# Changing a minibinder against an Achromobacter TlpA protein

The target is a TlpA disulfide reductase family protein from Achromobacter.

Target sequence: MRRLPWTCLALCAATAIASAQPRPVSRPPAGQAWDFSLPALDGGRFVRLASLEGPVLVNFWSRDCPPCVTELPRLQRFADAHPAWTVLLVSTDAPAAATEFARRHDVRLPVLRPGGNVVALMRAAGNRGGALPLTVATR

Starting binder sequence: RETYVLSAEGDEASAELRADPSSSPLITLKARRDPESGRVSFEIVDASGDLSDRERETALSLFDDYVEARFGGDPPSAAFLR

Predicted structure:
Amino acid sequence: MRRLPWTCLALCAATAIASAQPRPVSRPPAGQAWDFSLPALDGGRFVRLASLEGPVLVNFWSRDCPPCVTELPRLQRFADAHPAWTVLLVSTDAPAAATEFARRHDVRLPVLRPGGNVVALMRAAGNRGGALPLTVATR
Amino acid sequence: RETYVLSAEGDEASAELRADPSSSPLITLKARRDPESGRVSFEIVDASGDLSDRERETALSLFDDYVEARFGGDPPSAAFLR
């Protein structure tokens, strides 16, 4: 008797046909769409959230936040295991400090600069307490 | 885009979907890992009732991905702190 994985499989074909379903349930009620356009720490390339396809995990961190630092390798493991996800790190440190920390610790995920108002960006995502780490999943 | 705020502490993880940052969550996903067996249990609270079965299935699938990554492996060693 062949073992089946306890995870779902082989049902993917039905999802494409399900696009003809009667009515999609509405998303959460009115609110501002969360978006940003932030430069990469290493080269000035901008990443616009609205331009990314698929699910995105965004983690806000600081080098002076021990739980944030402990989480970074777990986020790398997540990205390695889930290539359909885009995983972005947003440092709240000054750019020079973030660059040195990322280099020293071999951070391989994209690191973005926070722009001029990272607190407002985090609050708009739902960071009610203003604390780090803040991890946001969006799709 | 739907936006979930994720949190994790010890053997617990959660994800909360809100209509806006000041409102109560419409969907809360929770996971707990039994530290002895490693088995994970999941719980969903859907206060809105507006999510379709597919949206709930997608949210659970995405959350399960996060939980698997969060509960697997050990935290990094002092190498990150040197």

All structures and binding effects here were computed rather than measured, and the predictions may be mistaken.

1. The first step put valine in place of Thr3 in the binder's first strand and lysine in place of Tyr66 in its first helix. Predicted affinity fell sharply, so the starting design remained the template. Thr3 had grazed target residues including Trp34 and Val136, and Tyr66 had grazed the target's Glu71, Phe78 and Thr135. The variant could not be placed reliably. Putting a charge near those mostly uncharged residues may have been costly, but neither change was tested alone.

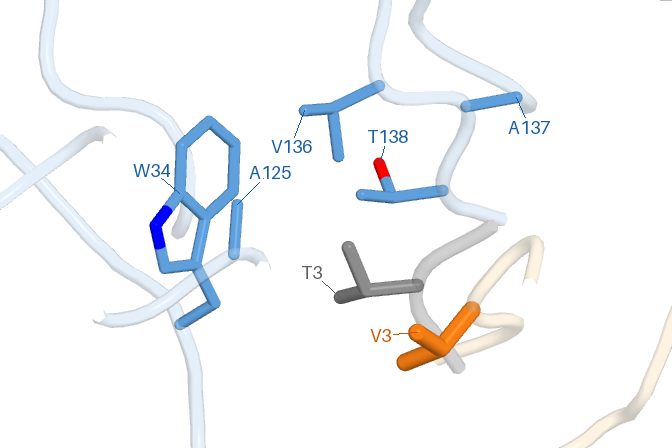
Valine in place of binder Thr3 near target Trp34, Ala125 and Val136, with the old side chain gray, the new one orange and target residues blue. In every panel, a dashed line is a polar contact in that particular model; the discussion ignores those that don't recur across predictions.

2. Isoleucine in place of the binder's helical Arg54, with glycine in place of loop residue Pro75, was predicted to weaken binding greatly and was discarded. Neither original residue had touched the target consistently, so contacts do not explain why the variant had no dependable binding position.

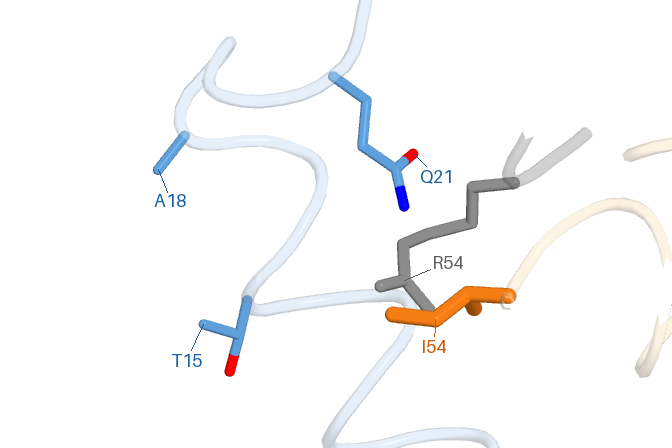
Isoleucine in place of binder Arg54, with target Thr15, Ala18 and Gln21.

3. With valine in place of Glu2 and tyrosine in place of Leu6, the modelled interface deteriorated badly, and the template stayed. Both sat in the binder's first strand, whose backbone paired with a target strand: Glu2 with the target's Thr138 and Arg139, and Leu6 with its Thr135. No convincing complex emerged. Side-chain changes leave those backbone groups available, so the trouble may have been a lost charge or an awkwardly placed hydroxyl.

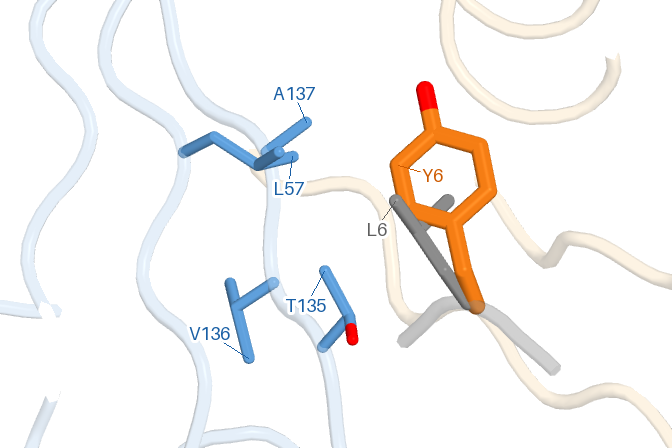
Tyrosine in place of binder Leu6, with target Leu57, Thr135, Val136 and Ala137.

4. Isoleucine in place of Thr3 in the binder's strand and isoleucine in place of Ala69 in its helix were together predicted to stabilize the complex greatly, giving a new template. Where threonine had made only glancing contact, Ile3 nestled against the target's Trp34, Ala125 and Val136. Ala69 had rested on target Phe78, whereas Ile69 also reached target Glu71, Arg74 and Leu75. Larger nonpolar side chains probably filled both patches better, though the binder also shifted and the credit cannot be divided.

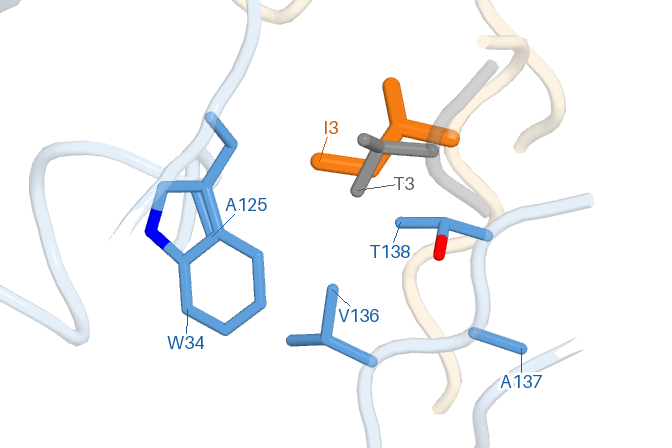
Isoleucine in place of binder Thr3, with target Trp34, Ala125 and Val136.

5. Leucine in place of Tyr4 and glutamine in place of Ser7, both in the binder's first strand, left predicted affinity about level and were not kept. Leu4 retained the backbone pairing with target Ala137 but lost tyrosine's side-chain contacts with that residue and target Arg139. Gln7, longer than serine, hydrogen-bonded to target Asn127 and lay against target Leu134. Gain and loss may have cancelled.

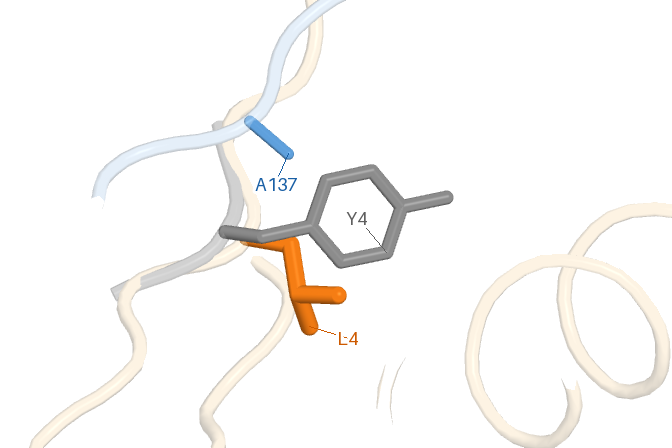
Leucine in place of binder Tyr4, with target Ala137.

6. Tryptophan in place of Pro21 and tyrosine in place of Ser22, neighbors in a binder loop, were predicted to destabilize the complex severely and were dropped. Pro21 had sat against the target's Trp34, Ala124 and Ala125, while Ser22 had no lasting partner. The variant's position was left uncertain, perhaps because two bulky rings crowded the site or reshaped the loop.

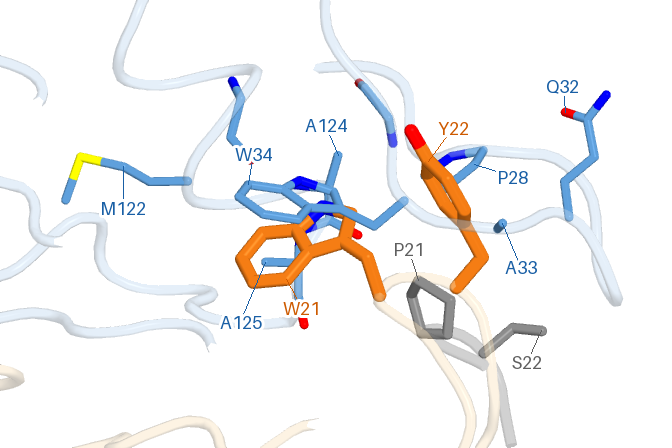
Tryptophan and tyrosine in place of binder Pro21 and Ser22, with target residues including Trp34, Ala124 and Ala125.

7. A binder with tyrosine in place of helical Arg70 and aspartate in place of loop residue Gly72 was predicted to bind far more weakly, leaving the template unchanged. Arg70 had formed a salt bridge with target Glu71 and a backbone hydrogen bond to target Arg74. Tyr70 only skimmed them, Asp72 merely brushed target Arg77, and the binder shifted. Losing the polar link to target Glu71 may have mattered, as may losing glycine's backbone freedom.

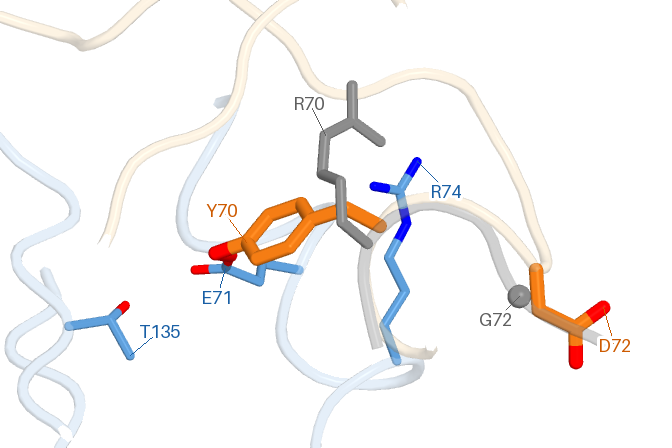
Tyrosine and aspartate in place of binder Arg70 and Gly72, with target Glu71, Arg74 and Thr135.

8. Phenylalanine in place of the binder's strand residue Tyr4 and arginine in place of its helical Ile69 decreased predicted affinity, and neither was carried forward. Phe4 stayed against target Ala137 but lost contact with target Arg139. Arg69 gained a salt bridge to target Glu71 while giving up target Phe78. A new charge pair apparently could not make up for the lost contacts.

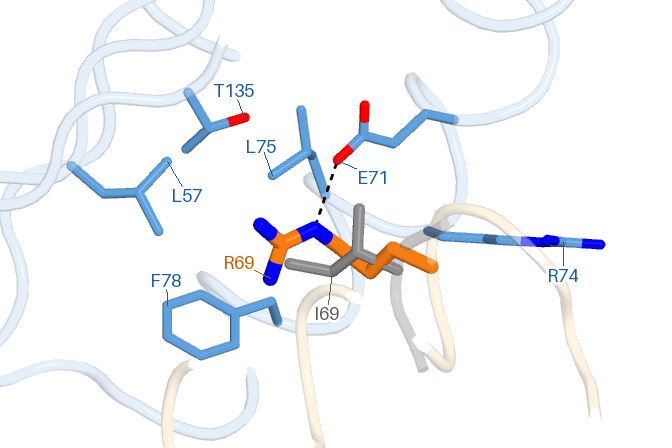
Arginine in place of binder Ile69, with target Glu71, Arg74, Leu75 and Phe78.

9. Glutamine in place of Ser7 returned, now with alanine in place of the binder's helical Thr58. The pair was predicted to strengthen binding and became the template. Ser7 had scarcely reached target Pro133, whereas Gln7 rested on target Leu134. Ala58 had less contact with target Arg139 than threonine had. Glutamine's reach offers the more visible explanation, and this time Tyr4 was intact, but the alanine may also have contributed.

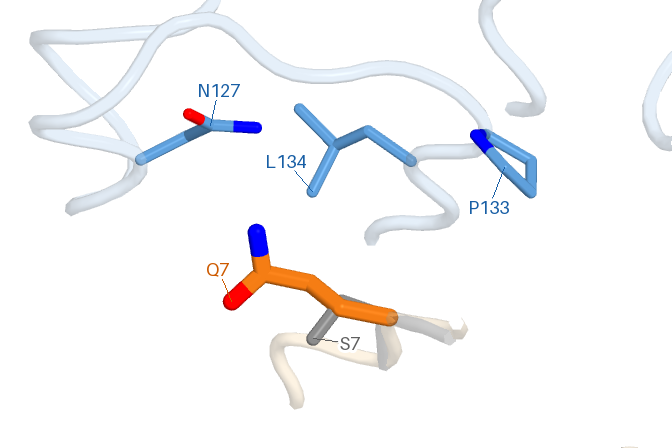
Glutamine in place of binder Ser7, with target Asn127, Pro133 and Leu134.

10. With methionine in place of Ile3 and phenylalanine in place of Leu6 in the binder's first strand, the modelled interface improved, and both joined the template. Met3 kept the target's Trp34, Ala125 and Val136 as partners, and Phe6 kept both backbone and side-chain contact with target Thr135. Binder Gln7 gained a hydrogen bond to target Asn127, and binder Glu2 regained backbone pairing with target Arg139. Flexible methionine and a flat ring may have seated the strand better. Phenylalanine's acceptance suggests that ring size alone was not the problem in step 3.

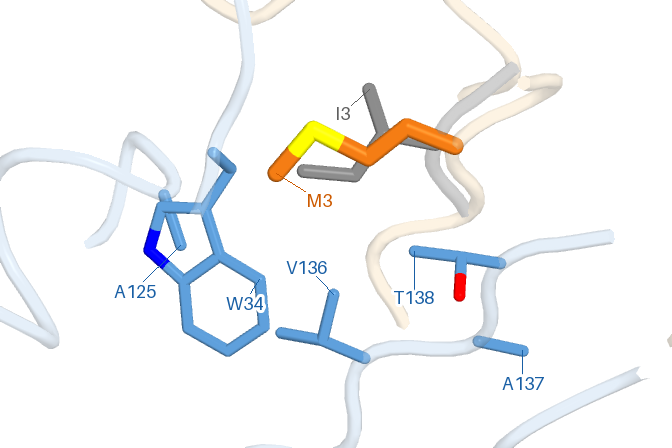
Methionine in place of binder Ile3, with target Trp34, Ala125 and Val136.

11. Glutamine in place of the binder's strand residue Glu2 and arginine in place of its loop residue Pro21 made little difference to predicted binding, so the template stood. Gln2 kept the backbone pairing with target Arg139 but lost the salt bridge. Arg21 preserved proline's contacts with target Ala33 and Trp34 and added target Gln32 and Ala124. Proline was thus replaceable, and a long flexible chain may fit here more easily than the rings of step 6.

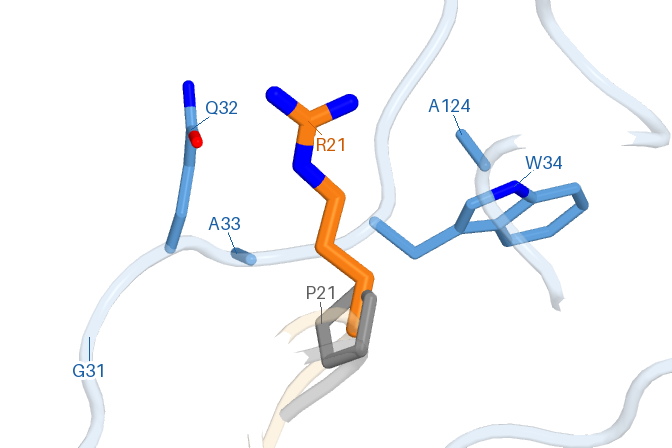
Arginine in place of binder Pro21, with target Gln32, Ala33, Trp34 and Ala124.

12. Aspartate in place of Arg1 at the binder's tip and glutamate in place of Asp74 in a loop left the modelled interface about as good, and were not adopted. Before and after, these positions only brushed the target's Arg139 and Arg74, respectively. Even a charge reversal seemed to matter little with so little contact.

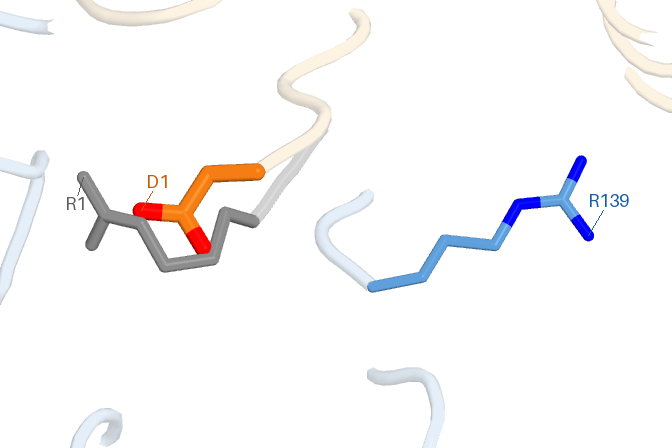
Aspartate in place of binder Arg1, with target Arg139.

13. Glutamate in place of Ala59 and lysine in place of Arg70, both in the binder's first helix, were predicted to weaken binding drastically and were set aside. Ala59 had lain just within reach of target Arg139, and Arg70 had contacted target Pro67 and formed a salt bridge with target Glu71. No trustworthy arrangement was found for the variant. Lysine keeps the charge but not arginine's flat hydrogen-bonding group, and glutamate may have crowded a spot suited to alanine.

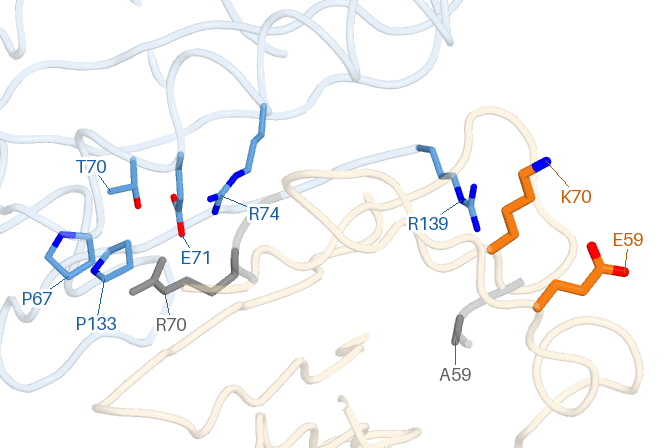
Lysine and glutamate in place of binder Arg70 and Ala59, with target residues including Pro67, Glu71 and Arg139.

14. With glutamine in place of the binder's helical Glu68 and glycine in place of its loop residue Phe80, predicted affinity hardly moved, and the template was retained. Position 68 stayed marginal, close to target Arg74. Gly80 lost the ring's contact with target Pro73, while binder Arg1 gained hydrogen bonds elsewhere. The ring's contact was therefore either minor or compensated.

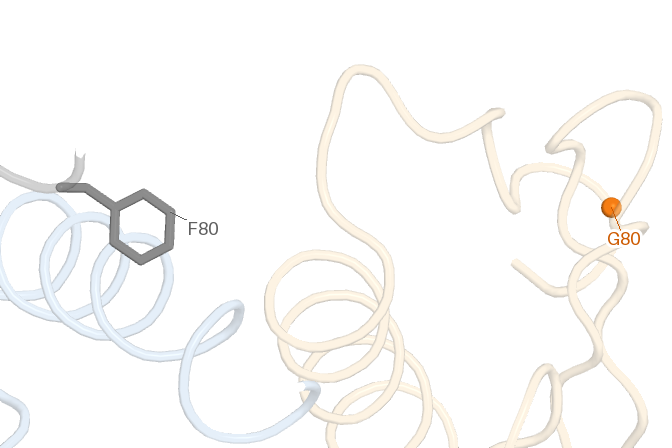
Glycine in place of binder Phe80.

15. Histidine in place of the binder's helical Arg70, with arginine in place of loop residue Ala79, was predicted to bind about as tightly and did not displace the template. His70 exchanged the salt bridge to target Glu71 for a hydrogen bond and kept the backbone bond to target Arg74. Arg79 found no steady partner, where alanine had grazed target His105. Position 70 may therefore need a well-placed hydrogen bond more than a positive charge.

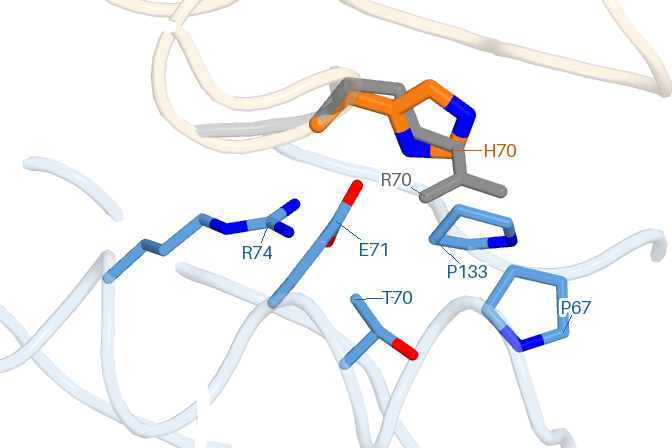
Histidine in place of binder Arg70, with target Pro67, Glu71 and Arg74.

16. Lysine in place of the binder's strand residue Phe6 and lysine in place of loop residue Ala79 were predicted to destabilize the complex greatly and were not kept. Phe6 had covered target Thr135, and without it the variant had no reliable placement. Since position 79 had just tolerated arginine, the likelier cause was a charge at the previously nonpolar position 6.

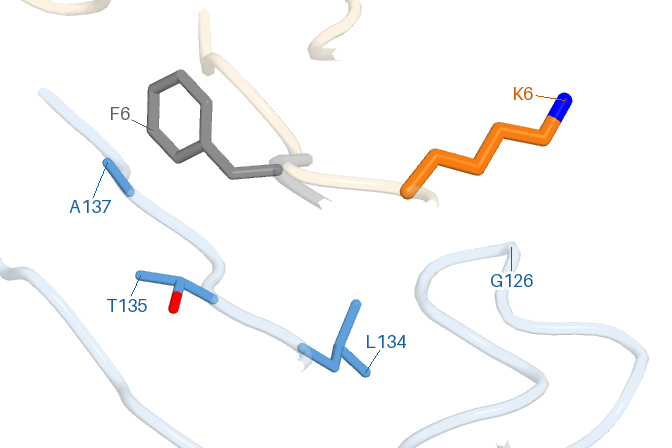
Lysine in place of binder Phe6, with target Leu134, Thr135 and Ala137.

The best design was the template from step 10, with a confidently modelled interface and far tighter predicted binding than the start. It carried Met3, Phe6, Gln7, Ala58 and Ile69.

Final binder sequence: REMYVFQAEGDEASAELRADPSSSPLITLKARRDPESGRVSFEIVDASGDLSDREREAALSLFDDYVEIRFGGDPPSAAFLR

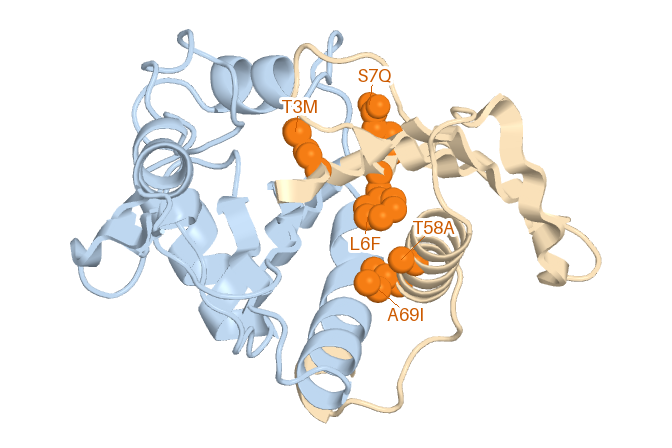
The whole final complex, with the target pale blue, the binder pale orange and side chains that differ from the start as orange spheres.

The predictions favored a binder strand whose positions 2, 4 and 6 paired with the backbone of target Arg139, Ala137 and Thr135. Along it, they favored methionine or isoleucine at 3 against target Trp34, Ala125 and Val136, tyrosine at 4, nonpolar phenylalanine at 6, and glutamine at 7 reaching target Asn127 and Leu134. On the binder's helix, they favored isoleucine at 69 against target Leu75 and Phe78, and arginine or histidine at 70 bonding to target Glu71.

The predictions argued against lysine at binder position 6, 66 or 70, tyrosine at 6 or 70, arginine at 69 and paired bulky rings at 21 and 22. Every change came with a partner, so these preferences remain inferences about single positions.